Interviewer: The target is a putative TetR-family transcriptional regulator from Mycobacteriales.

Its sequence is: MRSRGKIIDATLGLIATEGFAGASIAAVAASAGVSRQTVYSIFGSREDLVSQALGELAITAMGAIHARLEGITDLTDYLVEFIVAGRSMAAADPALSMLMTSQESHPFFDDGAMSRTREVATQILHPIIVAAPQYAPHVDDIVDMTALLSLSLVVVDDAARTDAELRAFLDRWLRPALEAMPAAAASAPSDE

The starting minibinder is: NWYEVLMLAFLRFIYDALQDDDGDDDDDEENRKILYNLLKFLLKRFEGIDDEDEIDEIFDKIFQ

Computed backbone of the complex, before any changes:
């Protein structure tokens, strides 16, 4: 295994268990089994080391989300897979789980983990929701409910549902609710 | 433009997580460098953008 890959893996592991402060050059070098000089030679600085490790994590996470949602055009299926993907990724990657569940936030972003979850849900779900005109008036409600379910399953879900079982569970509850939303607003004028 | 949406989301996750660990003014400057270098890495990887003036403009727009 090349030294760059070992150093990246060590950095992400330390971020996951010790936070960003724990990923010092010395700690990373010790964890990866290389000298500090080797780390400096490859990365140049701690800032470059951490940013490149996070970049590799982003490549993996973005690829996984894209692959799971690609080709889904049904709104219920899309929301369900978004929620399932979030739980699956957090379970598989301790560094990503730590990033998704961080509770303390700067006033700039408010509310910590929930605010971040709502922002991701907004960016990914908003376009597919508003592309279906019957759902456009409900976009905020749909995004909020999806974000609440997503965060809850990442943070507090200790149930042993497989992805397939979770998908079926969410479909059973979300599909009837979504199908009912347009009917409350729909009315045809009386013909004369 | 899927990757553009996910880059923004990921940067916001990192920003918040860095603030949770932040205790010093020196950490703030280092954290800003980490975020900038991360954006530069992602823009090059997914958009082919490596012009630093363009990267600076995008960074300022995201974090204004």
């Amino acid at each position: 295994m090349r030294s760059r890959g070992k150093i990246i893996d060590a950095t992400l592991g330390l971020i996951a268990t010790e936070g960003f402060a724990g990923a010092s050059i010395a700690a990373v070098a010790a964890s990866a089994g290389v000298s500090r000089q080797t780390v400096y030679s490859i990365f140049g600085s701690r800032e470059d080391l951490v940013s490149q490790a996070l970049g590799e994590l982003a490549i993996t996470a973005m690829g996984a989300i894209h692959a799971r949602l690609e080709g889904i055009t049904d709104l219920t299926d899309y929301l369900v897979e978004f929620i399932v993907a979030g739980r699956s990724m957090a379970a598989a990657d301790p560094a990503l789980s730590m990033l998704m569940t961080s509770q303390e936030s700067h006033p700039f972003f408010d509310d910590g983990a929930m605010s971040r979850t709502r922002e991701v849900a907004t960016q990914i779900l908003h376009p597919i929701i508003v592309a279906a005109p019957q759902y456009a008036p409900h976009v905020d409600d749909i995004v909020d409910m999806t974000a609440l379910l997503s965060l809850s399953l990442v943070v507090v879900d200790d149930a042993a549902r497989t992805d397939a079982e979770l998908r079926a569970f969410l479909d059973r509850w979300l599909r009837p609710a979504l199908e009912a939303m347009p009917a409350a607003a729909a009315s045809a004028p009386s013909d004369e | 433009n899927w990757y553009e949406v996910l880059m923004l989301a990921f940067l916001r996750f990192i920003y918040d997580a860095l603030q949770d660990d932040d205790g010093d003014d020196d950490d703030d400057e280092e954290n800003r460098k980490i975020l900038y270098n991360l954006l530069k890495f992602l823009l090059k990887r997914f958009e082919g953008i490596d012009d630093e003036d363009e990267i600076d403009e995008i960074f300022d727009k995201i974090f204004q």

Designer: All structures and binding changes here are computed predictions, not measurements.

Interviewer: What is the expected binding outcome of the first trial, Glu30Lys in the binder's second helix?

Designer: Probably diminished binding. Glu30 forms a salt bridge with target Arg46, though it also lies near the like-charged Glu47. Lysine still touches Glu47 but gives up the bridge, which suggests that the pairing outweighs the repulsion. The starting design remains our template, the best so far.

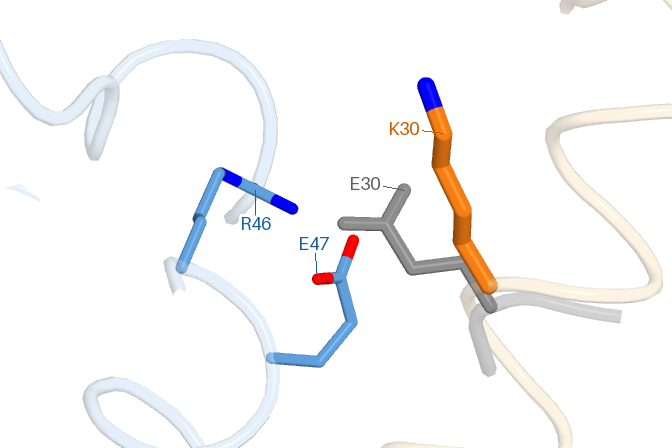
Glu30Lys beside target Arg46 and Glu47, with the old side chain gray, the new one orange and target residues blue. In every panel, a dashed line is a polar contact in that particular model; the text goes by what most predictions agree on, which may be fewer bonds.

Interviewer: Is Leu42Glu, in the same helix, an upgrade or a downgrade?

Designer: A large predicted downgrade, with no reliable placement of the binder. Leu42 only grazes target Gly55 and Ala58, but neither can offset a charge. Glutamate may also disturb packing between the binder's own helices.

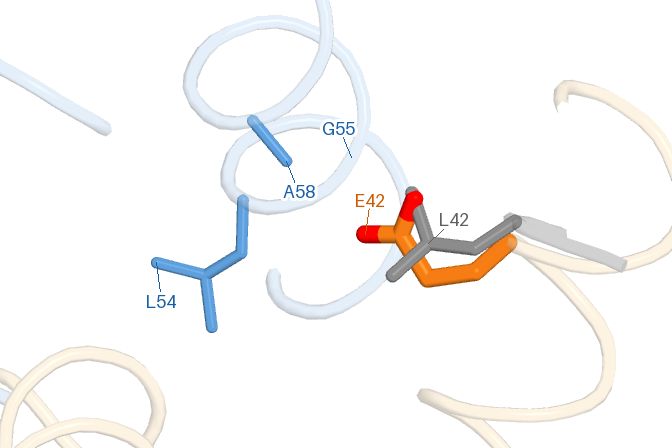
Leu42Glu overlaid on the earlier pose, near target Leu54, Gly55 and Ala58.

Interviewer: Gain, loss or no change from Ala17Gln, in the first helix?

Designer: A predicted loss. Both side chains touch target Phe20, but with glutamine, binder Asp16 loses its packing against target Arg116, and binder Asp20 loses a hydrogen bond to the backbone of target Glu104. A longer polar side chain may nudge this end of the helix out of place.

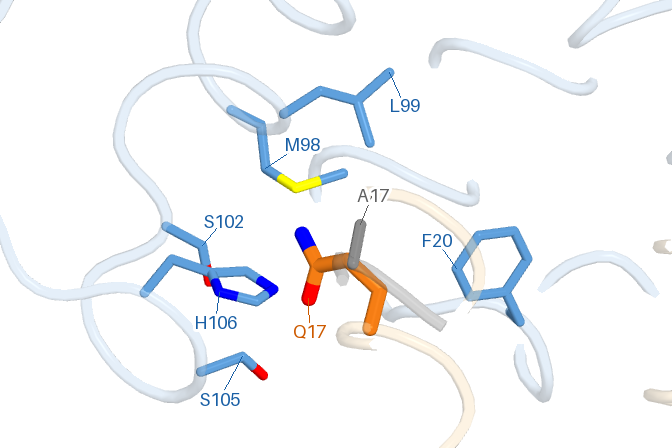
Ala17Gln with target Phe20, Met98, Leu99 and Ser102.

Interviewer: Does Ile14Val undermine what the template already does well?

Designer: No, it builds on it in the prediction. Ile14, in the first helix, meets target Phe20, Leu54 and Leu99. Valine, one carbon smaller, keeps both leucines and lets go of Phe20. It may fit this hydrophobic patch more comfortably, though the contacts alone don't explain the gain. This variant becomes the template.

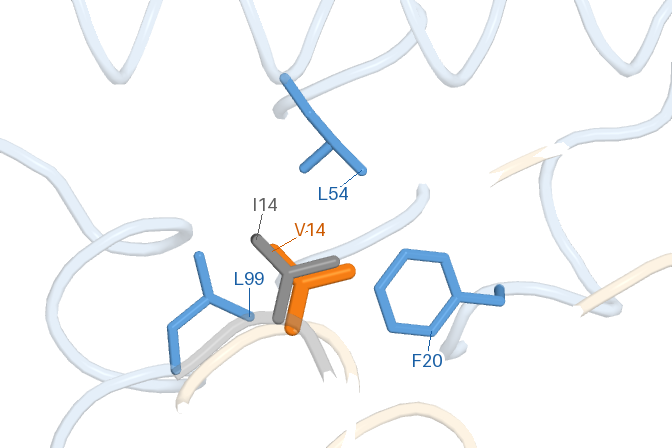
Ile14Val with target Phe20, Leu54 and Leu99.

Interviewer: What should we expect from Arg45Gln?

Designer: Probably unchanged binding. Arg45, in the second helix, rests against target Ile59, and glutamine does too. That contact presumably uses the side chain's carbon stem and needs no charge. The template keeps arginine.

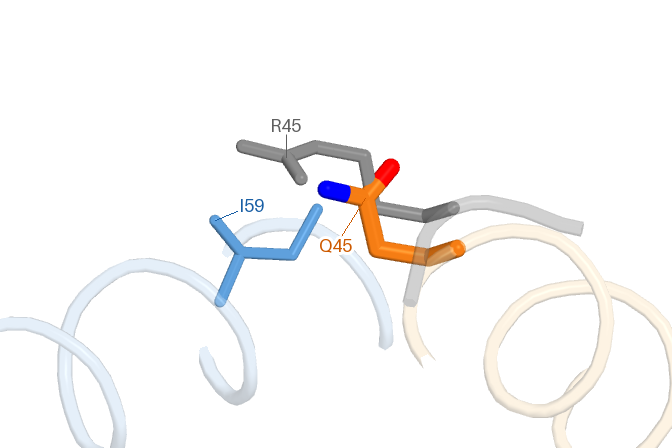
Arg45Gln beside target Ile59.

Interviewer: Do Tyr3Phe, Phe10Leu and Asp16Glu together make an upgrade or a downgrade?

Designer: A steep downgrade in the prediction, which leaves the binder's position uncertain. Along the template's first helix, Tyr3 meets target Met62 and His66, Phe10 nestles among Leu54, Leu57, Ala58 and Leu99, and Asp16 pairs with Arg116. Leucine might underfill the space around Phe10, but the three substitutions can't be judged separately.

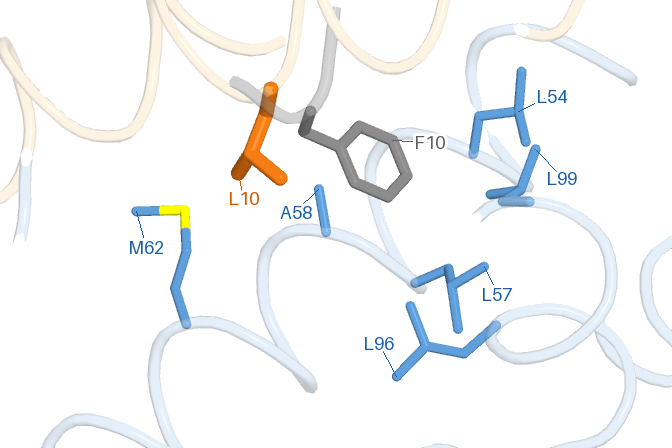
Phe10Leu among target Leu54, Leu57, Ala58 and Leu99.

Interviewer: Gain, loss or no change from Leu18Trp?

Designer: A large predicted loss. Leu18, late in the first helix, leans on target Phe20. Tryptophan keeps that contact, but binder Asp20 loses its hydrogen bond to the backbone of target Gln103. The double ring may be too bulky to sit there without shifting its neighbors.

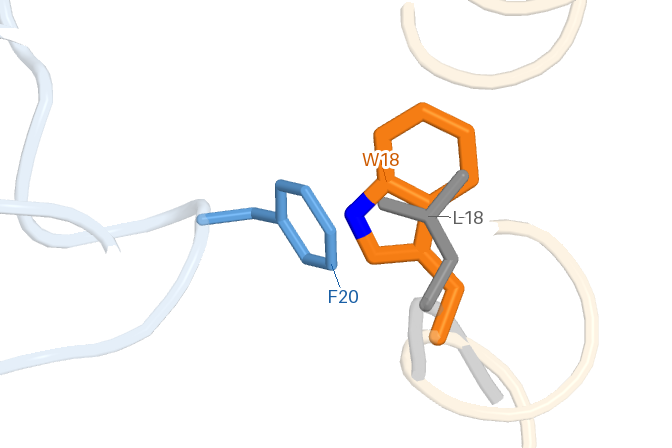
Leu18Trp beside target Phe20.

Interviewer: Does combining Tyr3Lys, Leu6Phe and Asp16Pro undermine the template?

Designer: Yes, severely, according to the prediction, and no dependable complex emerges. Lysine replaces a ring lying against target Met62 and His66, and phenylalanine adds bulk where Leu6 fits against Met62 and Ile124. Proline removes the salt bridge to target Arg116 and tends to break helices. Any of these could contribute.

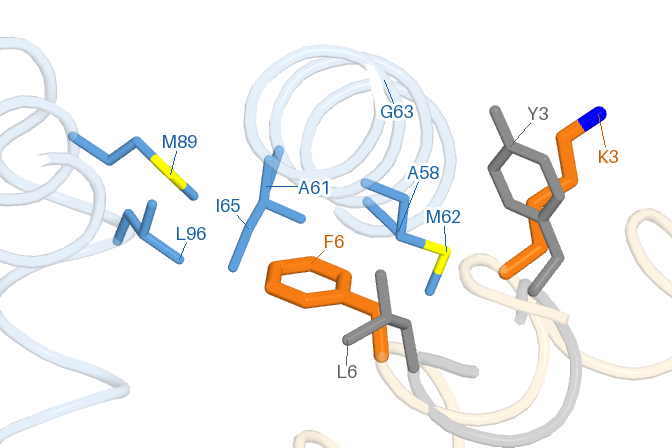
Leu6Phe and Tyr3Lys overlaid on the earlier pose, near target Ala58, Met62 and Ile65.

Interviewer: What is the expected outcome of Leu18Phe?

Designer: Probably about the same binding. Phenylalanine touches target Phe20 as leucine does, and this time binder Asp20 keeps its hydrogen bond. A single ring seems to fit where tryptophan's double ring struggles, but it offers no clear advantage, so leucine stays.

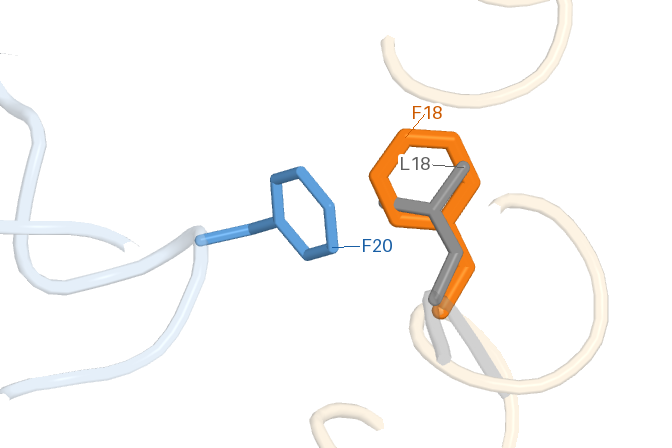
Leu18Phe beside target Phe20.

Interviewer: Is Ala17Glu an upgrade or a downgrade?

Designer: A major predicted downgrade. Glutamate keeps alanine's contact with target Phe20, reaches Met98 and Leu99, and hydrogen-bonds to Ser102. However, binder Asp20 loses its bond to target Gln103 and ends up near the like-charged Glu104. The added contacts probably come at the cost of putting charge in a greasy spot. Together with glutamine's result, this suggests that position 17 suits a small nonpolar residue.

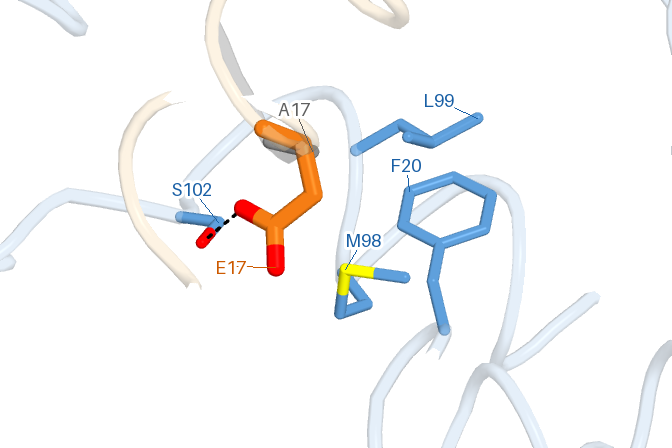
Ala17Glu with target Phe20, Met98, Leu99 and Ser102.

Interviewer: Gain, loss or no change from Glu30Trp, Leu38Glu and Phe46Met?

Designer: A heavy predicted loss, without a trustworthy binding arrangement. All three lie in the second helix. Tryptophan cannot form the salt bridge to target Arg46, glutamate brings charge where Leu38 meets target Leu54, and methionine replaces a ring touching target Ile59 and Met62. The first two look chemically costly, but this trial isolates neither.

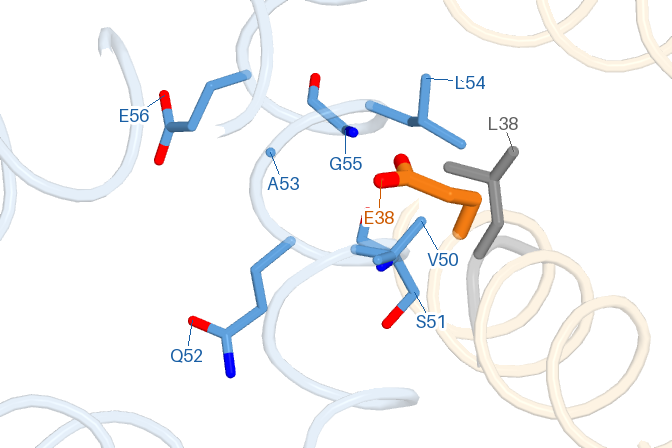
Leu38Glu overlaid on the earlier pose, near target Val50, Ser51, Leu54 and Gly55.

Interviewer: Do Val5Thr, Phe10Tyr and Phe13Ile undermine the template's strengths?

Designer: Yes, predicted binding falls sharply, and the binder finds no convincing seat. In the template, Val5 touches target Gln123, and Phe13 lies against target Leu99, Met100 and Arg116. Isoleucine removes that broad ring, while tyrosine adds a hydroxyl to Phe10's hydrophobic surroundings. Either could hurt, and threonine's part is unknown.

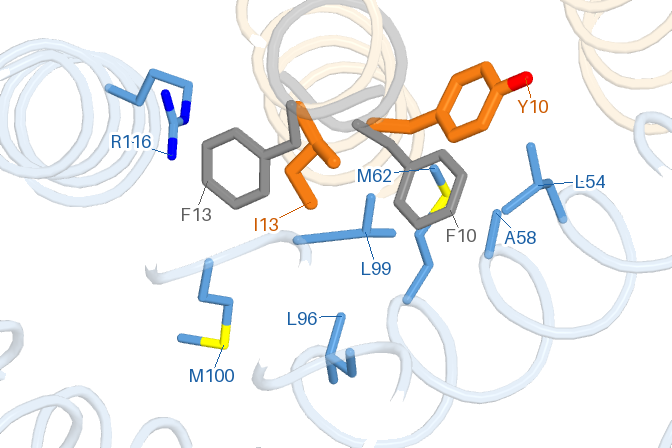
Phe10Tyr and Phe13Ile overlaid on the earlier pose, near target Leu54, Leu99, Met100 and Arg116.

Interviewer: What should we expect from Leu6Val, Phe10Tyr and Leu18Ala?

Designer: Probably much weaker binding, with the placement unresolved. Valine shortens the side chain reaching target Met62 and Ile124, alanine shortens the one reaching Phe20, and tyrosine again brings a polar group among the target's leucines. Several hydrophobic contacts may suffer at once, so tyrosine alone can't be blamed.

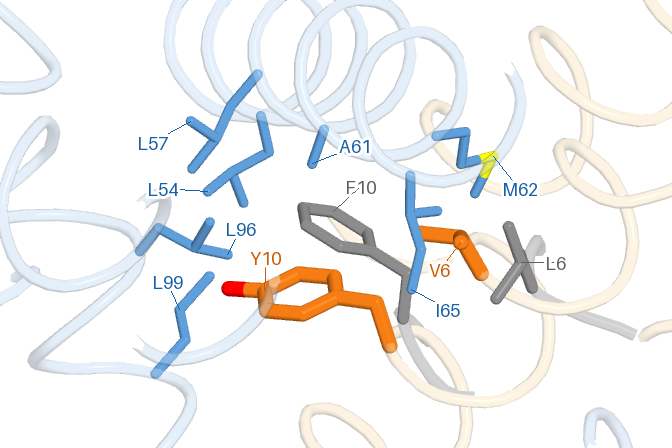
Phe10Tyr and Leu6Val overlaid on the earlier pose, near target Leu54, Met62, Ile65 and Leu99.

Interviewer: Upgrade or downgrade for Phe10Thr, Asp20Glu and Asp21Leu?

Designer: A large predicted downgrade, and the modelled complex is too uncertain to read. Threonine is much smaller and more polar than Phe10. At the helix's end, Asp20 hydrogen-bonds to the backbone of target Gln103, and Asp21 to that of target Phe20 and Ala21. Glutamate changes the reach, and leucine's side chain can't make such bonds. Every variant replacing Phe10 fares poorly, though always with other substitutions alongside.

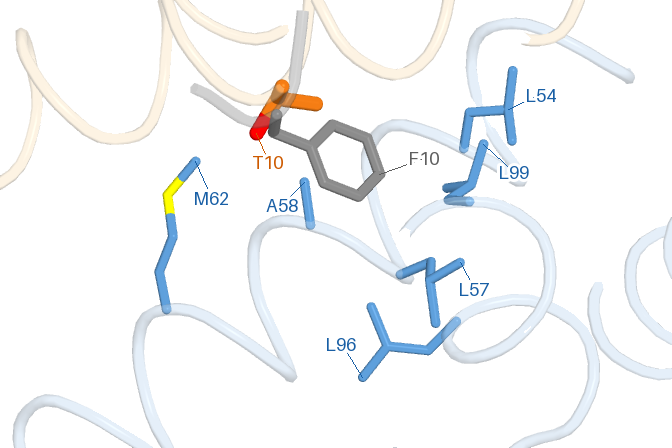
Phe10Thr among target Leu54, Leu57, Ala58 and Leu99.

Interviewer: Gain, loss or no change from Val5Ala, Ala9Ser and Phe46Val?

Designer: A predicted gain. Alanine keeps Val5's contact with target Gln123. Ala9 only brushes target Val120, and serine lightly touches that and Glu119. Valine largely withdraws from target Ile59 and Met62, which Phe46 covers in the template.

Elsewhere, binder Leu42 settles against target Ala58 and Ile59, binder Phe41 leaves Ile59, and binder Arg12 gains a hydrogen bond to target Ser115. Smaller side chains may let the helices reseat, but no single substitution can take the credit. All three enter the template.

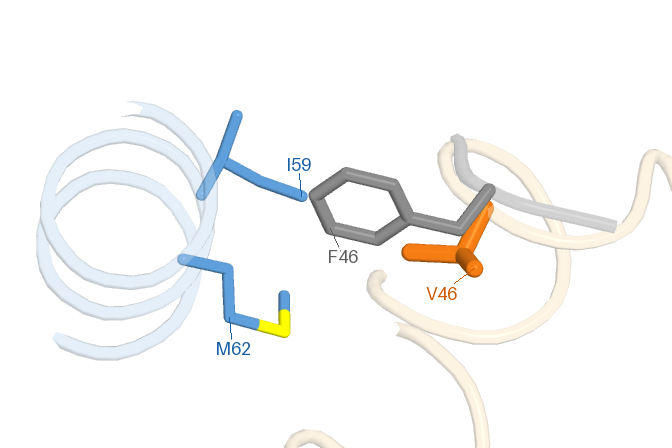
Phe46Val beside target Ile59 and Met62.

Interviewer: Does Leu18Ala on its own undermine this template?

Designer: Yes, greatly, in the prediction. Alanine still touches target Phe20, but binder Ala17 no longer does. Binder Phe13 also loses contact with target Leu99, and binder Arg12 with target Arg116. Leucine's bulk seems to steady this stretch of helix, so it stays.

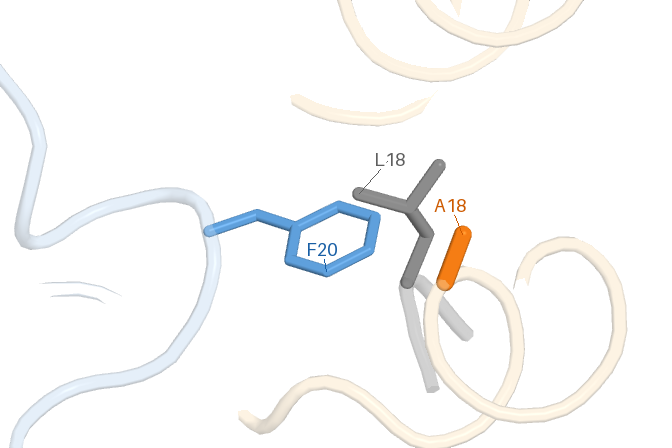
Leu18Ala beside target Phe20.

Interviewer: Which design comes out best overall?

Designer: The one carrying Val5Ala, Ala9Ser, Ile14Val and Phe46Val. Its predicted binding is far better than the starting design's, and its interface is modelled with confidence.

Its sequence is: NWYEALMLSFLRFVYDALQDDDGDDDDDEENRKILYNLLKFLLKRVEGIDDEDEIDEIFDKIFQ

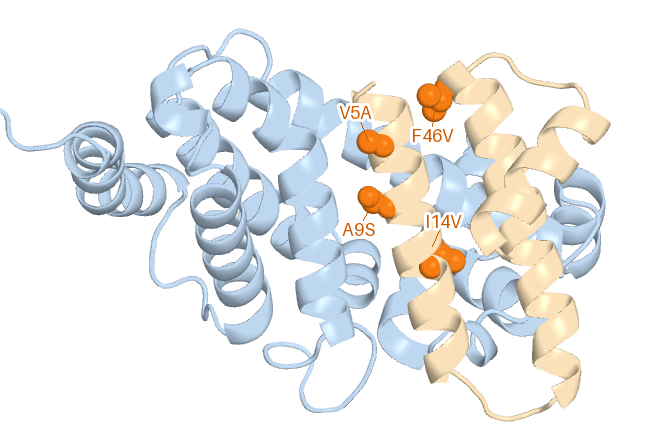
The final complex, with the target pale blue, the binder pale orange and side chains that differ from the start as orange spheres.

Interviewer: What does this target want from a binder?

Designer: The predictions favor a closely fitted hydrophobic face. On the binder's first helix, Trp2, Tyr3 and Leu6 cover the patch around target Met62, His66 and Ile124, while Phe10, Phe13 and Val14 gather around target Leu99. The case for keeping those aromatic rings rests on contacts and combined substitutions. Beside target Phe20, binder position 17 does best with alanine, and position 18 with leucine or phenylalanine. On the second helix, nonpolar Leu38 and Leu42 meet target Leu54, Ala58 and Ile59, and position 46 can be as small as valine in the combination tried.

Around that face, the predictions favor matched polar partners: binder Arg12 with target Glu119, Asp16 with target Arg116, and Glu30 with target Arg46. Binder Asp20 and Asp21 add hydrogen bonds to the backbone of the target's loops.

They argue against reversing the charge at binder position 30, putting glutamate at 42, placing long polar side chains at 17, and making 18 as small as alanine or as large as tryptophan. Fit appears to matter more than added contacts, since both predicted gains involve trimming side chains.